User: What surface does this 91-residue minibinder cover on its target, the FAD assembly factor SdhE from Alphaproteobacteria?

Target: MQHSLETRKKRLRYRTNHTGIRETDVLMGGFVAEYGDSLDGEAIGALEDLLEGAHDPEILDWITGRHSIPERFRTSTMERIVKFVRERHSY

Starting binder: SLPTKSSIFPVQLGENQVIVLFERTGDRVDLIVRVNKPDGSTDYDQVDVPLDVEKIKAEVRAILERNRISPASIERALRIAEKEVEALAAQ

Advisor: It covers a helical patch that includes target R22, E23, V26, L27, L60, T64 and H89, along with the loop residues R66 and Y91. The binder lays its strands across this patch, while a loop meets target R66 and its second helix meets target Y91. Structures and outcomes alike are computed rather than measured, reflecting a model's judgment of the interface.

User: Binder R34, on strand 3, forms a salt bridge with target E23 and rests against target L60. What does R34N do?

Advisor: Predicted binding is greatly reduced. Asparagine still hydrogen bonds to target E23, but the salt bridge and L60 contact are gone. The site probably needs arginine's charge, its reach, or both.

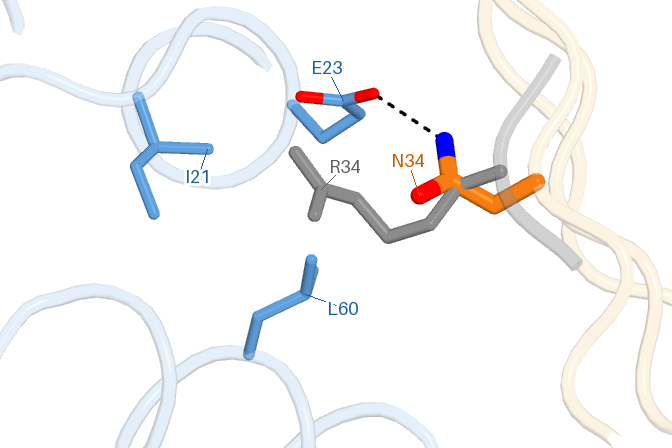
R34N beside target I21, E23 and L60, with the old side chain gray, the new one orange and target residues blue. Dashes in these pictures mark polar contacts in a single prediction; the text counts only contacts that most of the models share.

User: What about R34F, replacing that same arginine with a ring?

Advisor: This is a far poorer predicted binder than the start, and the model cannot place it reliably. Phenylalanine has no way to pair with target E23, so bulk alone seems no substitute.

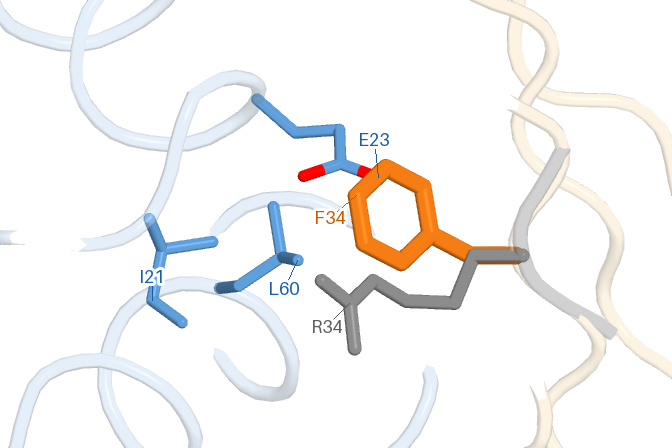
R34F laid onto the earlier design's pose, near target I21, E23 and L60.

User: On strand 2, binder Q17 hydrogen bonds to both the side chain and backbone of target T64. How does Q17S fare?

Advisor: The predicted effect is negative. Serine touches target R66 but makes neither bond to T64, probably because it is too short. Binder R34 also loses target L60, and binder G40 its backbone bond to R66.

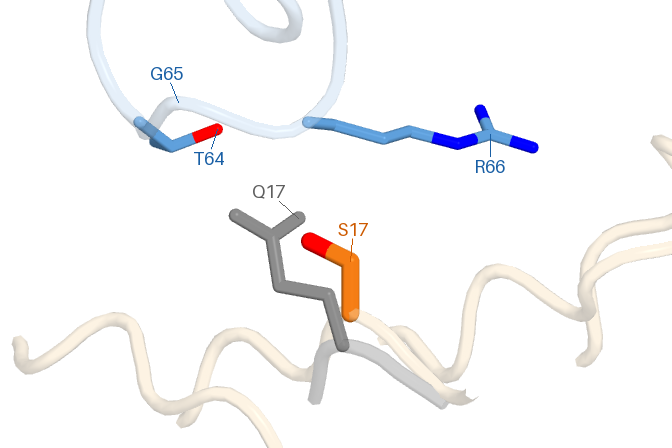
Q17S with target T64, G65 and R66.

User: Binder I8, on strand 1, lies against target E23, V26 and L27. What if it changes along with that glutamine, in I8L+Q17K?

Advisor: The variant is less likely to bind, by the model. Leucine keeps those contacts and adds target H89, including a backbone hydrogen bond. Lysine bonds only to the backbone of target T64. The missing side-chain bond may matter, though this pair alone cannot assign blame.

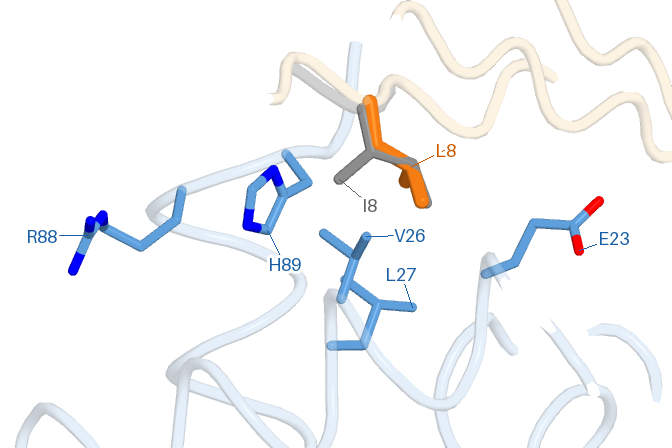
I8L among target E23, V26, L27 and H89.

User: Binder F9 grazes target H89, while binder N36, on strand 3, touches and hydrogen bonds to target R66. What happens with F9H+N36D?

Advisor: Predicted binding drops sharply, and no dependable arrangement emerges. Aspartate might seem a natural partner for arginine, but there are no trustworthy contacts to explain the loss or separate the mutations.

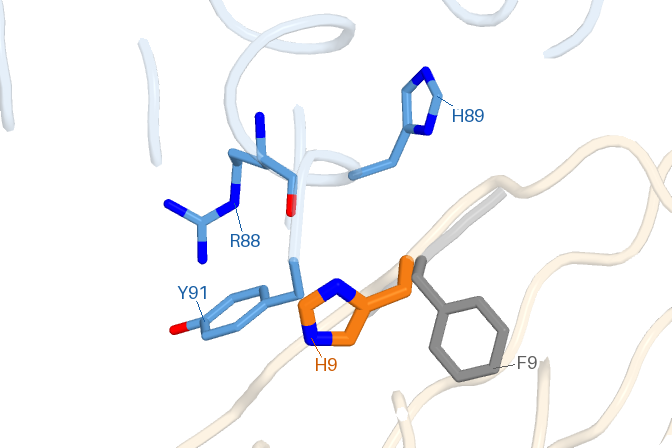
F9H near target R88, H89 and Y91.

User: And I8L alone, where isoleucine meets target E23, V26 and L27?

Advisor: Predicted binding is essentially unchanged, so isoleucine stays. Leucine again keeps the patch and adds target H89, with no evident benefit. That points to Q17K as the likely cost in I8L+Q17K.

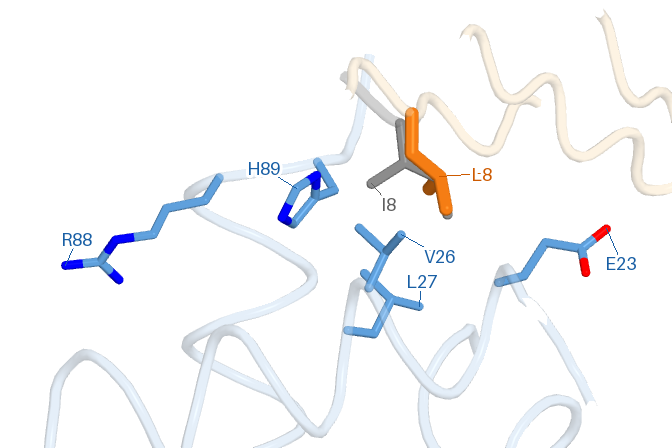
I8L with target E23, V26, L27 and H89.

User: What does Q17M make of the glutamine's hydrogen bonds to target T64?

Advisor: It gives a much poorer predicted binder. Methionine touches target T64 and R66 without hydrogen bonding, while binder R34 loses target L60 and binder N36 its bond to R66. Taken with serine and lysine, this suggests that both glutamine's length and its amide matter.

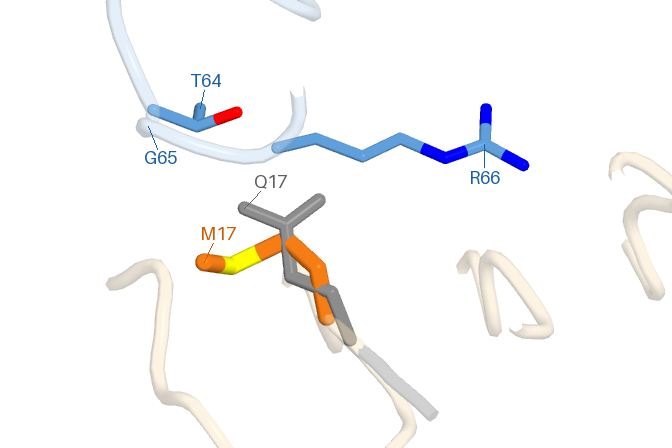
Q17M beside target T64, G65 and R66.

User: Binder I19, also on strand 2, sits against target E23 and L60. How about Q17K+I19Q, which changes the partner of target T64 too?

Advisor: The predicted effect is strongly negative, and the binder's placement is uncertain. Q17K is already suspect, and a polar glutamine against the nonpolar target L60 may add to the cost, but I19Q is not isolated.

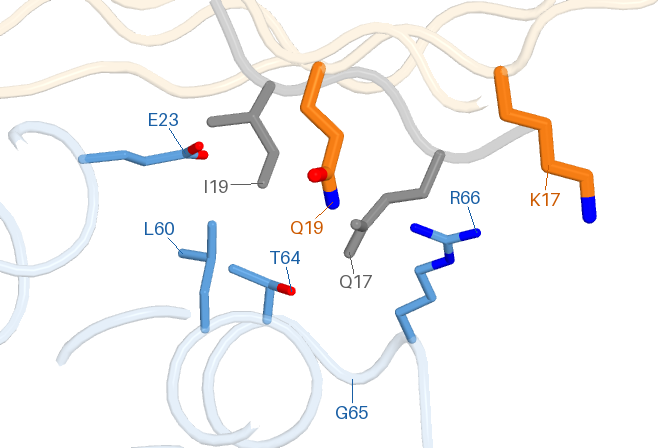
Q17K+I19Q with target E23, L60, T64 and R66.

User: What follows from N36I, at the asparagine that bonds to target R66?

Advisor: Binding is much less likely, by the model. Isoleucine still touches R66, but its side chain cannot hydrogen bond. Binder G40 loses its bond to R66 as well, binder D30 its salt bridge to target R22, and binder R34 its contact with target L60. The amide plausibly helps seat the whole sheet.

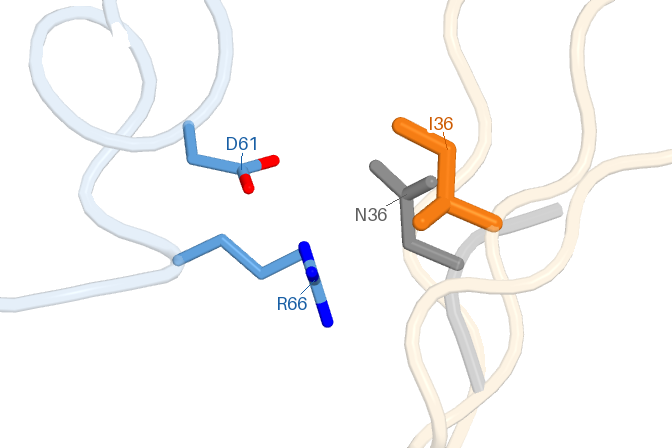
N36I near target D61 and R66.

User: Binder I80, on helix 2, leans on target Y91, and binder F9 only brushes target H89. What about F9A+I80E?

Advisor: Predicted binding falls a long way, with no reliable picture of the complex. Removing a ring and charging a nonpolar position could disturb either the Y91 contact or the binder's own fold; the cause is unresolved.

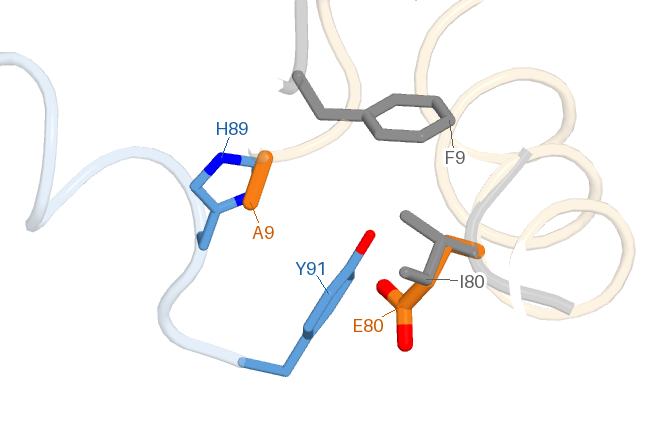
F9A+I80E laid onto the earlier design's pose, by target H89 and Y91.

User: Binder S41, in a loop, bonds through its backbone to target R66, and binder I19 contacts target E23 and L60. How does I19P+S41A do?

Advisor: It is a far poorer predicted binder, whose position the model cannot settle. Proline lacks the backbone NH used in strand pairing and may distort the sheet here, though S41A could contribute.

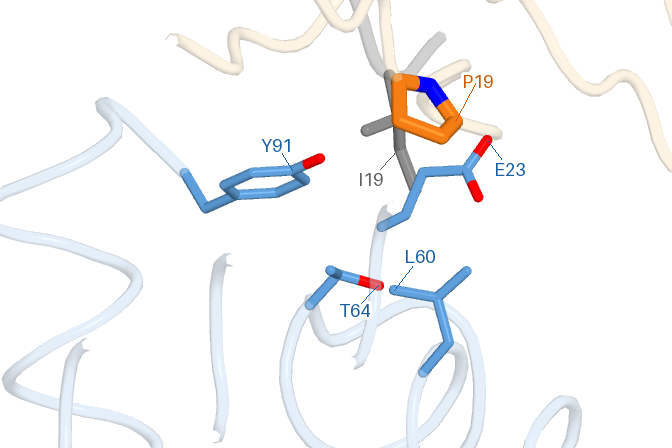
I19P with target E23, L60, T64 and Y91.

User: Binder Y44, on strand 4, makes only faint contact with target E23. What does Y44R do?

Advisor: Predicted binding is improved, and this variant replaces the start as the best design so far. The new arginine joins binder R34 in forming a salt bridge with target E23, which likely explains the gain. Nearby, binder D30 loses its salt bridge to target R22, while the binder's own E23 settles against that arginine.

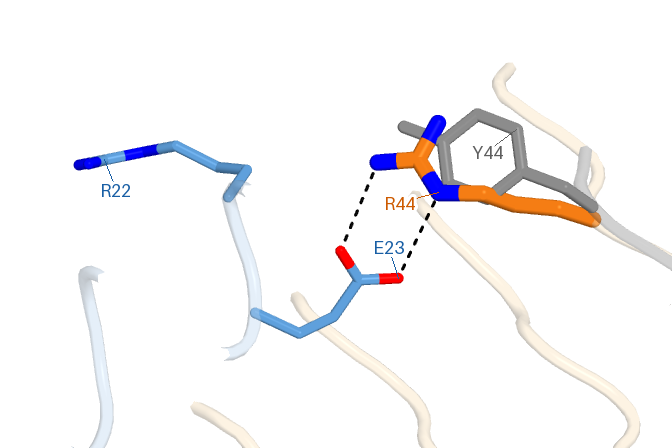
Y44R beside target R22 and E23.

User: With Y44R kept, what about P10I+K37P? Binder P10, on strand 1, touches target T64 and H89, and the backbone of binder loop residue K37 bonds to target R66.

Advisor: The predicted effect is positive, so both mutations join Y44R in the best design so far. Binder I10 contacts target T64 and S90 and pairs backbone to backbone with H89 and Y91, while binder V11 now meets Y91. Binder P37 keeps the bond to target R66. Replacing P10 frees a backbone NH, which may help strand 1 pair with the target's tail, but neither mutation is tested alone.

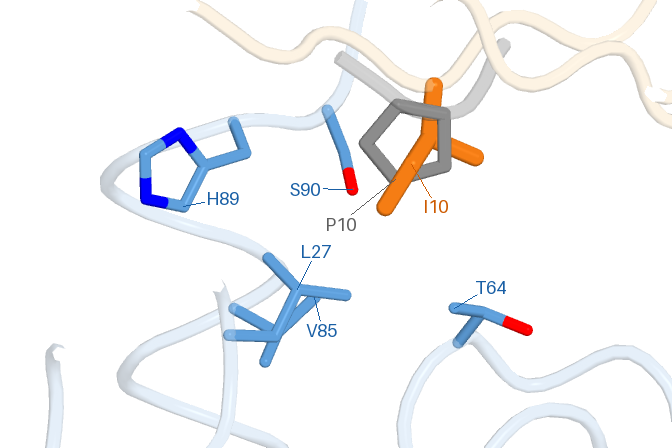
P10I among target L27, T64, V85, H89 and S90.

User: In that design, binder L21 on strand 2 covers target R22, E23 and V26, and binder P37 has its backbone bond to target R66. What comes of L21P+P37E?

Advisor: Predicted binding stays about level, and the pair is not kept. Proline loses target V26, and glutamate preserves the bond to R66, as expected of a backbone contact. Gains elsewhere may compensate: binder I10 reaches target L27, binder I19 meets target E23, and binder D30 regains its salt bridge to target R22.

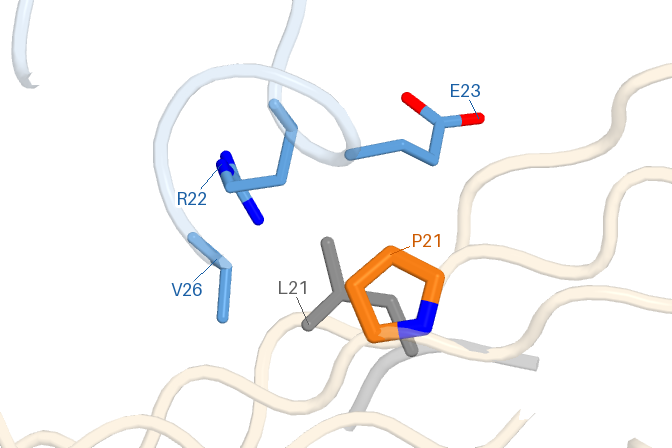
L21P with target R22, E23 and V26.

User: Binder V11 rests on target Y91. Does V11I change anything?

Advisor: The predicted effect is neutral, so valine remains. Isoleucine meets the same ring, and its extra carbon apparently finds nothing more to touch.

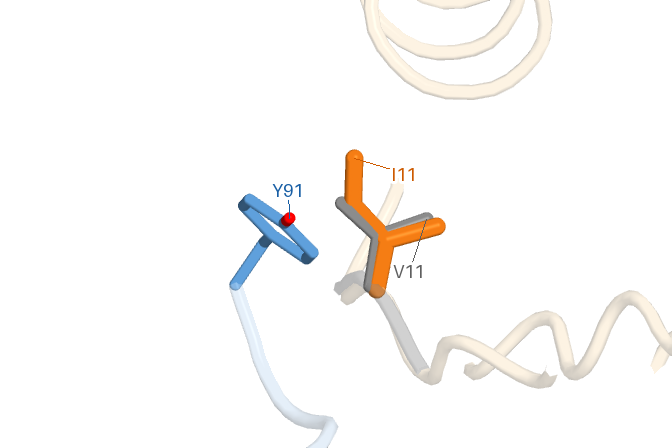
V11I next to target Y91.

User: What about L21V+R34H? Binder L21 spans target R22, E23 and V26, and binder R34 pairs with target E23 and touches L60.

Advisor: Predicted binding is reduced relative to the best design so far. Valine retains only target E23. Histidine touches and hydrogen bonds to that glutamate, without the salt bridge or L60 contact. Binder I32 and E23 gain contacts around target R22, but binder N36 loses its bond to target R66. The result fits a preference for arginine at 34, although the smaller valine may share responsibility.

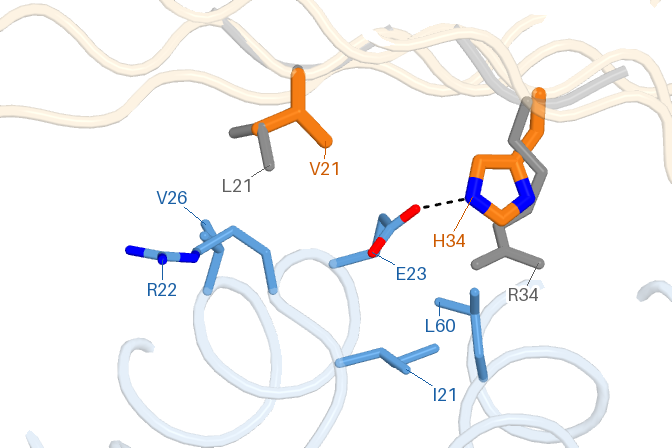
L21V+R34H with target R22, E23, V26 and L60.

User: Binder Q12, on strand 1, scarcely reaches target Y91. How does Q12L fare?

Advisor: It is about as likely to bind, by the model, and is not carried forward. Leucine is just as marginal to Y91, suggesting a position at the rim. Elsewhere, binder I32 gains contact with target R22.

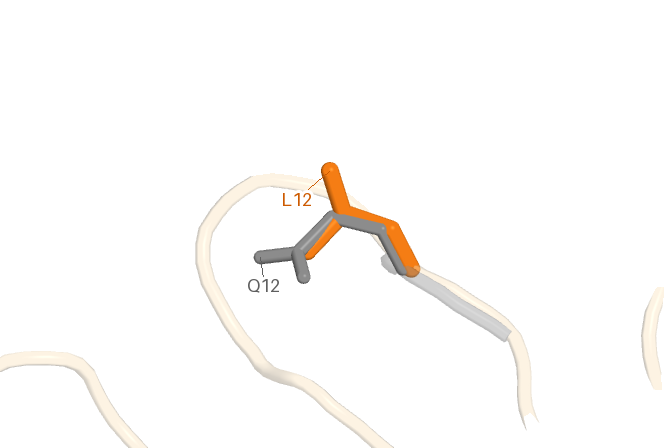
Q12L, with no target residue close enough to be drawn.

User: Binder F9 now lies against target Y91, which binder Q12 only skims. What does F9M+Q12D do?

Advisor: Predicted binding shows no real change, and neither mutation is kept. Methionine preserves the Y91 contact, and aspartate adds a backbone-to-backbone bond there. Binder I10 gains target L27 while binder V11 loses Y91, so the changes may cancel.

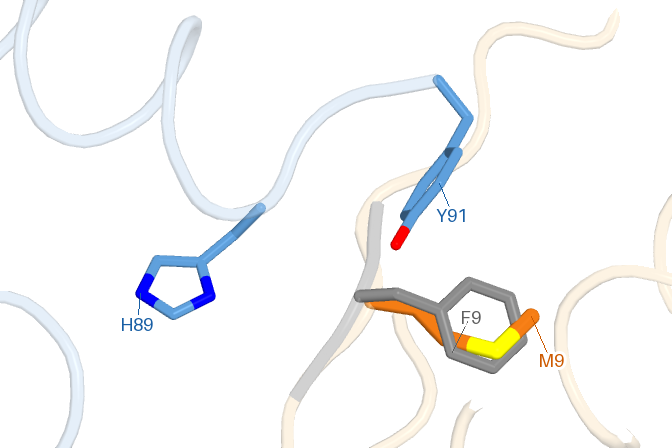
F9M beside target H89 and Y91.

User: And Q12W, at that same glutamine on the fringe of target Y91?

Advisor: It is neither a better nor a poorer predicted binder, so glutamine stays. Tryptophan only grazes target T64, G65, R66 and Y91, apparently finding no pocket for its ring.

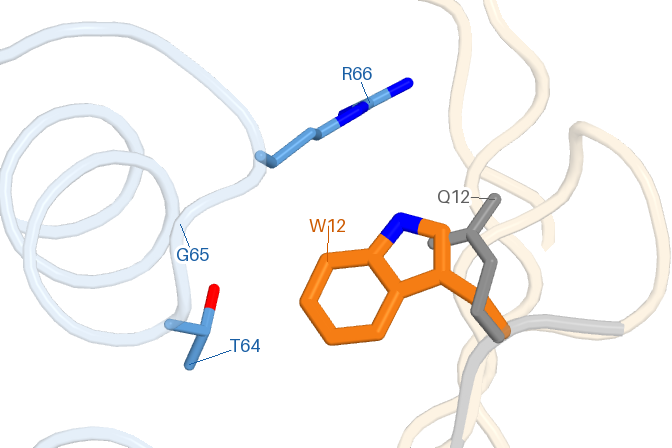
Q12W near target T64, G65 and R66.

User: Which design comes out best overall?

Advisor: The one carrying P10I+K37P+Y44R, a far better predicted binder than the start, with an interface the model is confident about.

Final binder: SLPTKSSIFIVQLGENQVIVLFERTGDRVDLIVRVNPPDGSTDRDQVDVPLDVEKIKAEVRAILERNRISPASIERALRIAEKEVEALAAQ

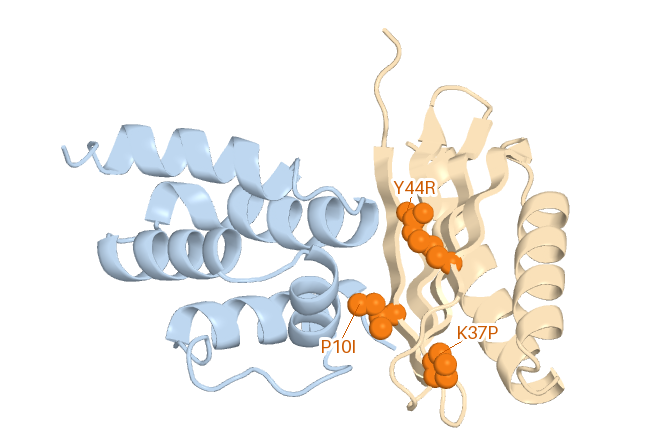
The whole final complex, with the target pale blue, the binder pale orange and the side chains that differ from the start as orange spheres.

User: What does this target want from a binder?

Advisor: The predictions favor long, positive side chains around target E23, supplied by binder R34 and R44. They also favor amides at the polar contacts: binder Q17 for target T64, and binder N36 for target R66, which the adjoining binder loop helps hold.

Nonpolar binder residues cover the helical patch, with isoleucine or leucine at 8 against target V26 and L27, I19 against target L60, and L21 beside target R22 and V26. At the target's tail, the favored design pairs the backbone of binder I10 with target H89 and Y91, and surrounds Y91 with binder F9, V11 and I80, plus a hydrogen bond from binder E84. Binder position 12 accepts varied side chains, and 37, which makes its contact through the backbone, appears to as well.

The predictions argue against shortening or neutralizing binder R34 and against replacing the amides at 17 and 36. Glutamine or proline at 19 and a negative charge at 80 also look risky, though that evidence comes only from paired mutations.